# Editing a nanobody against a DUF2267 protein

The target was a DUF2267 domain-containing protein from Hyphomicrobiales.

Target sequence: MQDVLNRIAAETGLTPEKAMEAVGHILNYMKNEATDPAVETMIAETPGAEAAMASAGGGGMMGSVMGAFGGGIMALGAKLMGMGLDMGQIRMIATELVTYAKANAGAETVDRVIATTPGLSQFA

Starting nanobody, numbered sequentially along the chain: EVQLVESGGGLVRAGGSLRLSCAASLRTSDDVILGMGWFRQDPGKEREFVAAIYLLFEYTSYPDSVKGRFTISKDNARNAVYLQMNNLKPEDTAVYYCAVATYNRRSGEPPLYWGQGTQVTVSS

The predicted pose of the binder on its target:
């Protein structure tokens, strides 16, 4: 995963540590929102995924707005923008993560995860 | 700080169509729109979710009661959202509220802003 984090850091201006947090936020979103249990397999078989999720921590100070607007994707957006990222950078990070996860956990597993995670089907 | 201007409500016969509009005015460059949507409310009842578009990954969401009949869309140049309502039924009669969720880099919590509402009445 370190090569992915270094590439993200170079393209976004984040430190590698902050790039790891950004990846962790996306992985936590996938774990919480995916409706296919393949998400657990993807996390287990993607080197560095659990460390990245742990580095992102449990969460932000998100209010009830999350429930009113389908919550999870709004919370993800707020967390990542709070790190200084724009929407294009966030999409680039998601693309890098999906590519890395496919190389390690297999395209079929990852495709099931993104097909069942709100907003991520574009990355199949 | 965001101001919302809603329009497009009115009276229509069952089977007809209406198009609601909502334009958001951002007061500062520190505010970023994360999502826009529509809710509706019958007198004496809680607001019901109708449609949302999430700008992170451009995902749209609808409840089953309106899927296939209502379409949310956006105009990025105007910071506006539209709700196309087709095949309207008497049970669609309600006050329709525009809602906007933003991220403010200073507060860290995404505030939710509501319009004043526009009446939609569907006669049989």
């Amino acid at each position: 995963m370190q090569d992915v984090l270094n590439r993200i850091a170079a393209e976004t201006g984040l430190t590698p540590e902050k790039a790891m947090e950004a990846v962790g936020h996306i992985l936590n979103y996938m774990k919480n929102e995916a409706t296919d249990p393949a998400v657990e397999t993807m996390i287990a078989e993607t080197p560095g995924a659990e460390a990245a999720m742990a580095s992102a921590g449990g969460g932000g100070m998100m209010g009830s707005v999350m429930g009113a607007f389908g919550g999870g994707i709004m919370a993800l957006g707020a967390k990542l923008m709070g790190m200084g990222l724009d929407m294009g950078q966030i999409r680039m990070i998601a693309t890098e993560l999906v590519t890395y996860a496919k190389a390690n956990a297999g395209a079929e597993t990852v495709d099931r995860v993104i097909a069942t995670t709100p907003g991520l089907s574009q990355f199949a | 700080e965001v101001q919302l201007v809603e329009s497009g409500g009115g009276l229509v016969r069952a089977g007809g169509s209406l198009r609601l509009s909502c334009a958001a005015s951002l007061r500062t460059s520190d505010d970023v729109i994360l999502g826009m949507g529509w809710f509706r409310q019958d007198p004496g009842k809680e607001r019901e979710f109708v449609a949302a578009i999430y700008l992170l990954f451009e995902y749209t969401s609808y409840p089953d009661s309106v899927k296939g009949r209502f379409t949310i869309s956006k105009d990025n140049a105007r910071n506006a959202v539209y709700l196309q309502m087709n095949n309207l039924k008497p049970e669609d009669t309600a006050v329709y509220y525009c809602a906007v969720a933003t991220y403010n880099r200073r507060s860290g919590e995404p505030p939710l802003y509501w319009g004043q509402g526009t009446q939609v009445t569907v006669s049989s």

All structures and binding outcomes here are computed predictions, with no affinity measurements behind them.

## CDR2 and the helical face

Design 1, L55I/L56M/F57T, was predicted to destabilize the complex severely, and no reliable pose emerged. In the starting nanobody, the L55 backbone hydrogen-bonded to target R91, and L56 lay against target I73, L76, M87 and I90. The binder's F57 reached across target I73, I90, R91, A94, G119, L120 and F123. A small, polar threonine probably could not fill that largely hydrophobic pocket, though the neighboring edits may also have contributed.

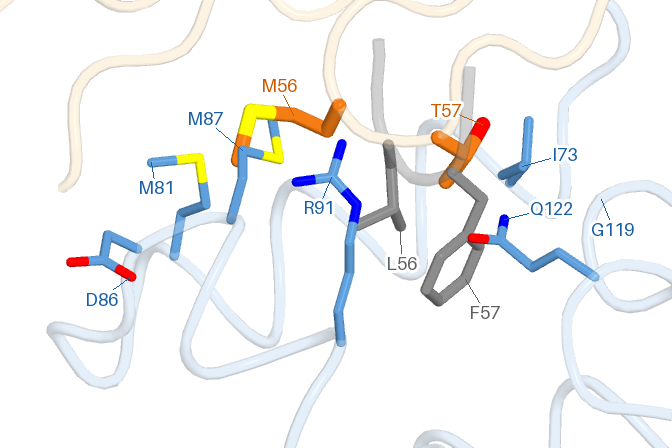
F57T and L56M overlaid on the earlier pose near target I73, M87 and R91, with old side chains gray, new ones orange and target residues blue. The close-ups each come from a single predicted structure, whose polar contacts are dashed; the discussion ignores those that don't recur across predictions.

Design 2, A52W/L56V/Y103G, was also expected to be a far weaker binder than the start, which remained the incumbent. The binder's A52 had sat against target F69, where tryptophan might not fit. Valine shortened the hydrophobic side chain at 56, and glycine removed the ring covering target A78, M81 and G82. With no dependable pose, these explanations could not be separated.

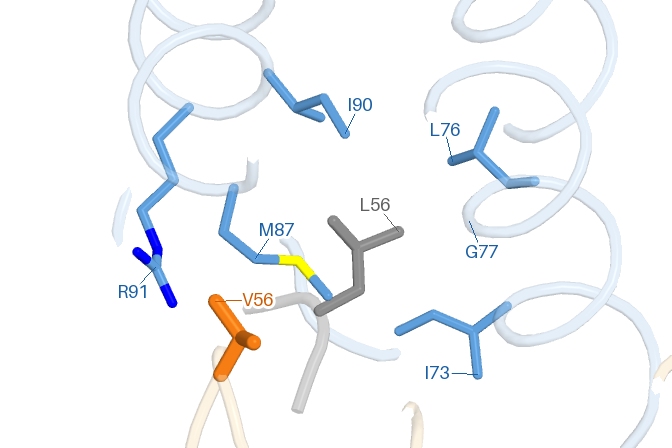
L56V overlaid on the earlier pose, among target I73, L76, M87 and I90.

## CDR1 and CDR3 along target M74 to G82

L34S/G35N, design 3, was expected to hurt badly and could not be placed with confidence. The binder's L34 had rested on target M74 and A78, while G35 only grazed target F69 and M74. Both replacements brought polar groups to a greasy surface, where they would probably shed water without finding hydrogen-bond partners.

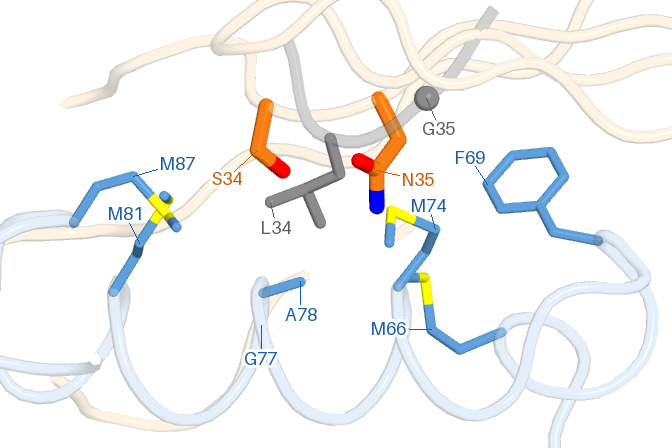
L34S and G35N beside target F69, M74 and A78.

Design 4, Y103F/G108K, was predicted to stabilize the complex and became the incumbent. The binder's F103 covered target A78, M81 and G82 just as tyrosine had, suggesting that the hydroxyl was dispensable. Where G108 had made no lasting contact, K108 hydrogen-bonded to the backbone of target G82. Elsewhere, the binder's L56 lost touch with target I73. The new bond was a plausible source of the gain, but neither edit was tried alone.

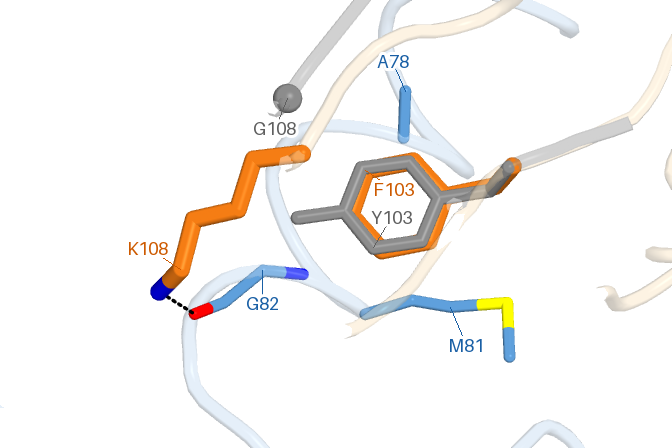
Y103F and G108K next to target A78, M81 and G82.

## The hydrophobic surface from target F69 to F123

For design 5, Y54D/F57H/A99Y, the prediction was much weaker binding, with no trustworthy pose. The incumbent's Y54 hydrogen-bonded to the backbone of target F69 and lay over target G70, I73 and M74, so aspartate would trade a broad ring for a charge on a nonpolar patch. Histidine offered the F57 pocket a smaller, more polar ring, and tyrosine added bulk where A99 had just brushed target F69.

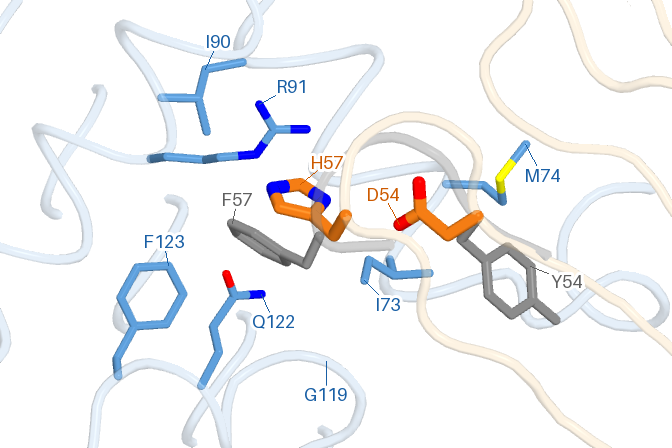
F57H and Y54D overlaid on the earlier pose, near target I73, M74, I90 and F123.

Design 6, L56E/A101L, was predicted to destabilize the complex greatly and gave no credible pose. The incumbent's L56 contacted target L76 and I90, with a backbone hydrogen bond to target R91. Glutamate probably suited those hydrophobic neighbors poorly, despite the nearby arginine. The binder's A101 already met target M66 and F69, so leucine may have been too large.

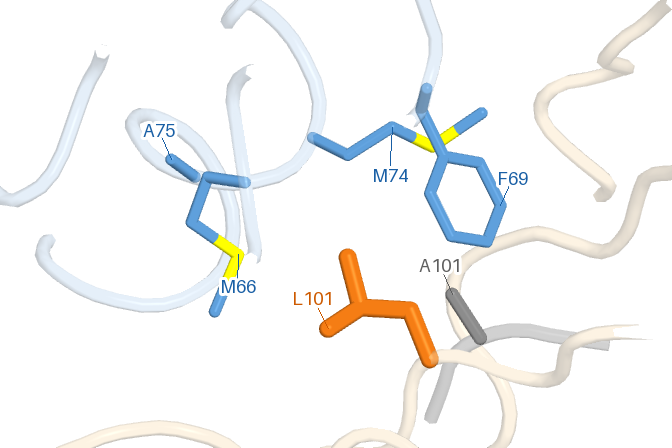
A101L beside target M66, F69 and M74.

The L55I/F103V pair in design 7 was expected to hurt heavily, and its placement was unresolved. The binder's L55 had touched target M87 and bonded to target R91 through its backbone, whose geometry a beta-branched isoleucine might disturb. Valine at 103 remained hydrophobic but probably lacked the reach of a ring across target A78, M81 and G82.

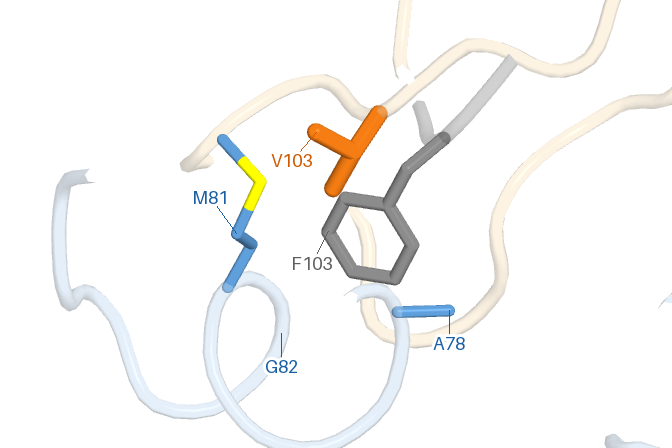
F103V facing target A78, M81 and G82.

Design 8, I33G/F57S, was expected to be a much weaker binder, again without a reliable pose. The binder's I33 had only skimmed target M87, although glycine could have loosened CDR1. Serine at 57 seemed the likelier cause, since it would leave the pocket around target I90, L120 and F123 mostly empty.

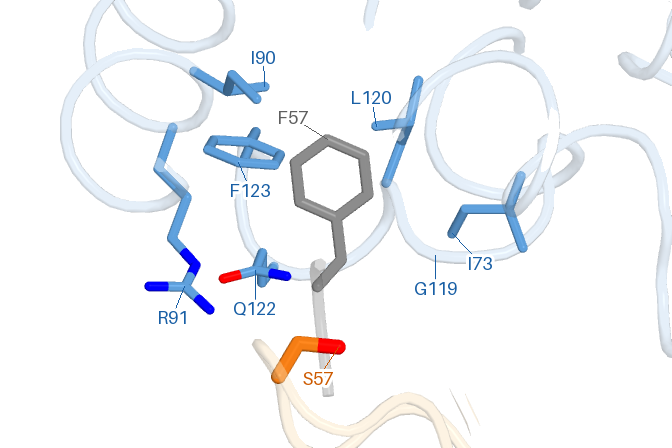
F57S overlaid on the earlier pose, near target I90, L120 and F123.

In design 9, F57Y/Y59L/A99P was predicted to destabilize the complex sharply, leaving no convincing pose. Tyrosine kept the ring at 57 but added a hydroxyl that the pocket might not accept. Leucine removed the flat face that the binder's Y59 had laid on target P118 and G119, and proline at 99 could have distorted the base of CDR3. The result therefore did not show that F57Y alone was harmful.

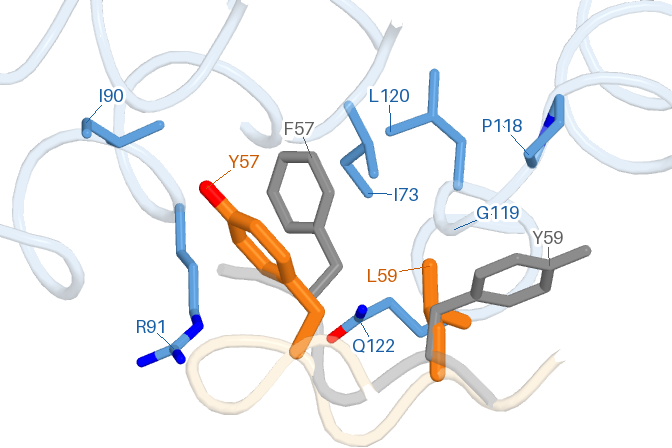
F57Y and Y59L overlaid on the earlier pose, near target I90, P118, G119 and L120.

## The rims at target P118 and M81

Design 10, Y59F/F103E, was expected to be a weaker binder than the incumbent, though it kept a defined pose. The binder's F59 held on to target P118 and G119 and added target I73, while L34 gained target G77 and L56 regained target I73. However, E103 made only glancing contact with target A78, M81 and G82, and the bond from the binder's K108 to target G82 disappeared. Those losses in CDR3 probably outweighed the added packing.

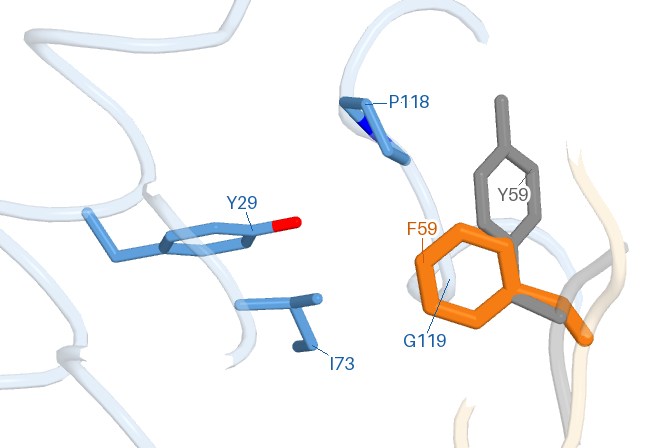
Y59F beside target I73, P118 and G119.

Design 11, I33H/A101V, was expected to hurt greatly and yielded no dependable pose. The slight contact between the binder's I33 and target M87 explained little. Valine at 101, like leucine before it, enlarged a side chain already touching target M66 and F69, which again suggested crowding.

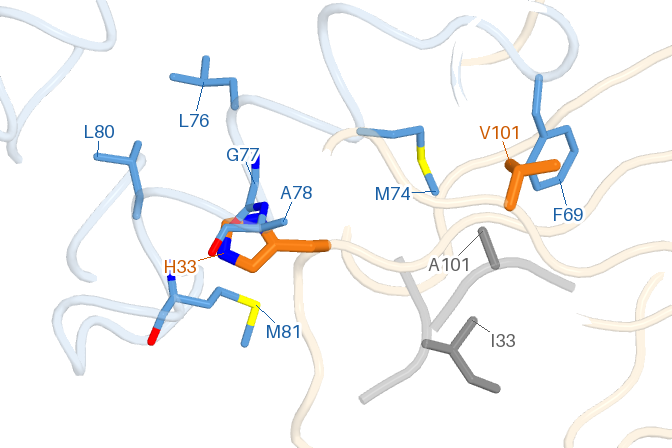
A101V and I33H overlaid on the earlier pose, near target F69, M74 and M81.

## Target R91 and the stretch from V65 to F69

Design 12, L56I/E58D/L112E, was predicted to stabilize the complex and replaced the incumbent, keeping F103 and K108. The binder's I56 lay against target I73, G77 and M87, whereas leucine had contacted target L76 and I90 and made a backbone bond to target R91. The binder's D58 formed a salt bridge with that arginine, which the longer glutamate had hardly reached.

At 112, leucine's contact with target F69 gave way to glutamate lying against target G67 and hydrogen-bonding to the backbone of target A68. The binder's Y59 also gained target I73 and W114 gained target A68, while Y54 lost target G70 and F57 lost target I73 and R91. The new polar links plausibly helped, but no single edit could take the credit.

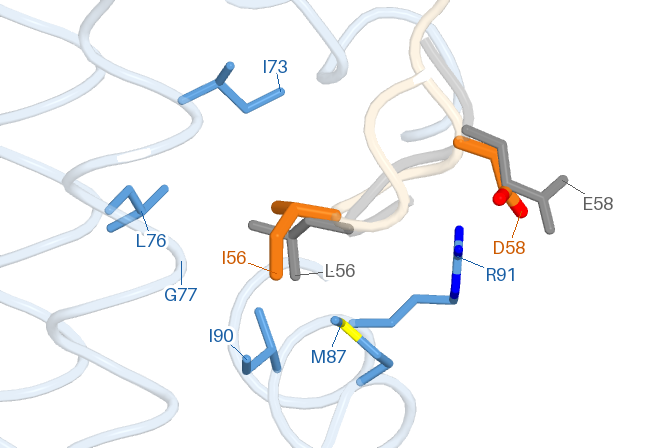
L56I and E58D among target I73, G77, M87 and R91.

K108G/E112L, design 13, restored two starting residues and was expected to hurt. The binder's G108 lost the hydrogen bond to target G82. Its L112 settled against target V65 and F69 without the bond to target A68, and W114 lost target A68 as well. Hydrophobic packing apparently did not make up for the two backbone bonds, although their separate worth remained unknown.

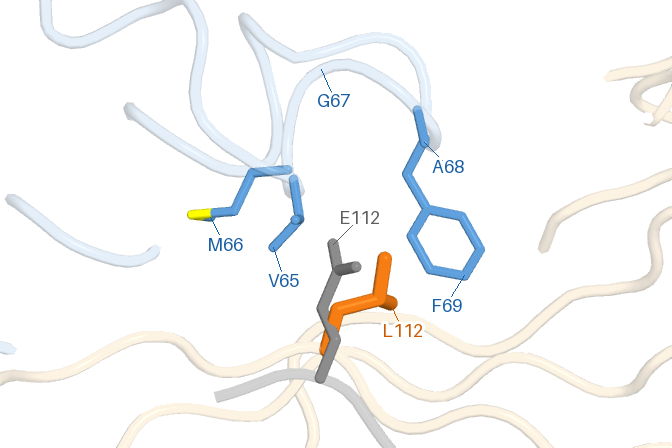
E112L along target V65, G67, A68 and F69.

Design 14, G35A/A101G, was expected to be a stronger binder and became the incumbent, retaining the edits of designs 4 and 12. The binder's A35 now pressed against target F69 and M74, which glycine had merely brushed. Conversely, G101 only grazed those residues, where alanine had rested on target F69. The binder's E112 also gained packing with target A68. Moving a methyl group from 101 to 35 may have seated the target better, consistent with the poor predictions for designs carrying larger residues at 101.

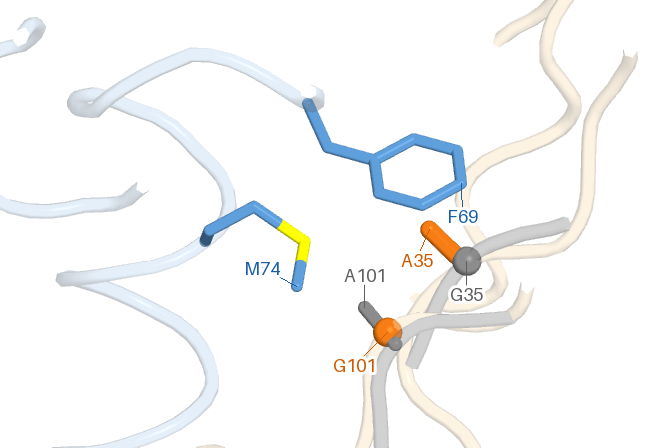
G35A and A101G around target F69 and M74.

Design 15, T28N/L55W/P110V, was predicted to leave binding about unchanged, so the incumbent stayed. Neither residue at binder position 28 held a steady contact. The binder's W55 lay against target M87, which leucine had only skimmed, V110 reached target V65 where proline had no lasting partner, and E112 added target F69. The extra contacts brought no computed gain, for reasons they did not reveal.

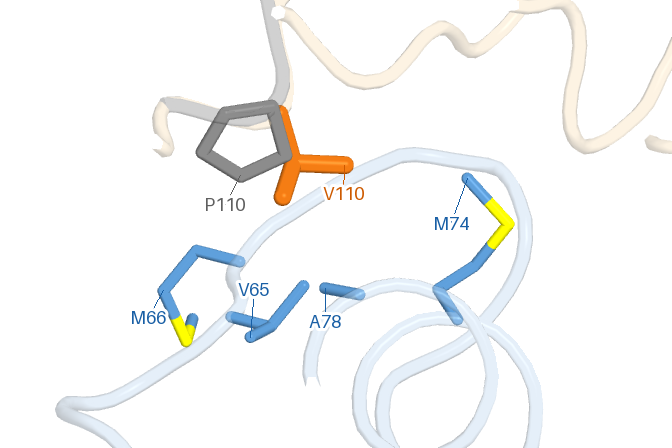
P110V near target V65, M66 and M74.

Design 16, L55W/P110V/E112D, was predicted to destabilize the complex severely and had no reliable pose. Because L55W and P110V had been tolerated in design 15, suspicion fell on E112D, although T28N was also absent here. The incumbent's E112 lay against target G67 and A68 and bonded to the A68 backbone. Aspartate kept the charge but was probably too short to do the same.

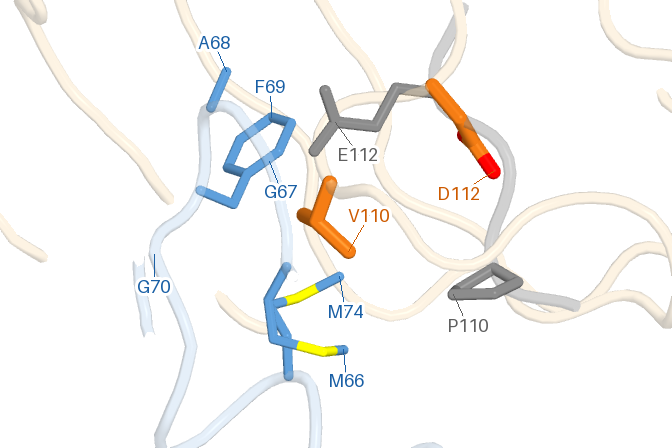
E112D and P110V overlaid on the earlier pose, near target M66, G67, A68 and F69.

## The resulting complex

Design 14 was the best overall. It carried G35A/L56I/E58D/A101G/Y103F/G108K/L112E, had a confidently modelled interface, and was expected to be a far stronger binder than the start.

Final sequence: EVQLVESGGGLVRAGGSLRLSCAASLRTSDDVILAMGWFRQDPGKEREFVAAIYLIFDYTSYPDSVKGRFTISKDNARNAVYLQMNNLKPEDTAVYYCAVGTFNRRSKEPPEYWGQGTQVTVSS

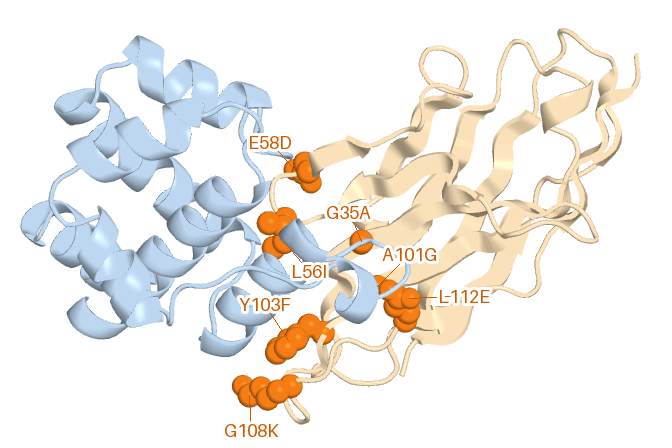
The whole final complex, with the target pale blue, the binder pale orange and side chains that differ from the start as orange spheres.

## What the target wants from a binder

The predictions favored a hydrophobic center with polar links at its edges, though most evidence came from combined edits. On the binder, they favored F57 in the pocket of target L76, I90, A94, L120 and F123, with its backbone bonded to target Q122. Aromatic rings also suited 54 over target F69, I73 and M74, 59 over target P118 and G119, and 103 over target A78, M81 and G82. Aliphatic L34 and I56 covered the helical surface around target G77, while small residues suited the space near target F69: alanine at 35, 52 and 99, and glycine at 101.

At the edges, the predictions favored binder D58 paired with target R91, and K108 and E112 reaching the backbone of target G82 and A68. They argued against replacing the rings with small or charged residues, putting polar groups at 34, 35 or 56, adding bulk at 52, 99 or 101, and shortening E112.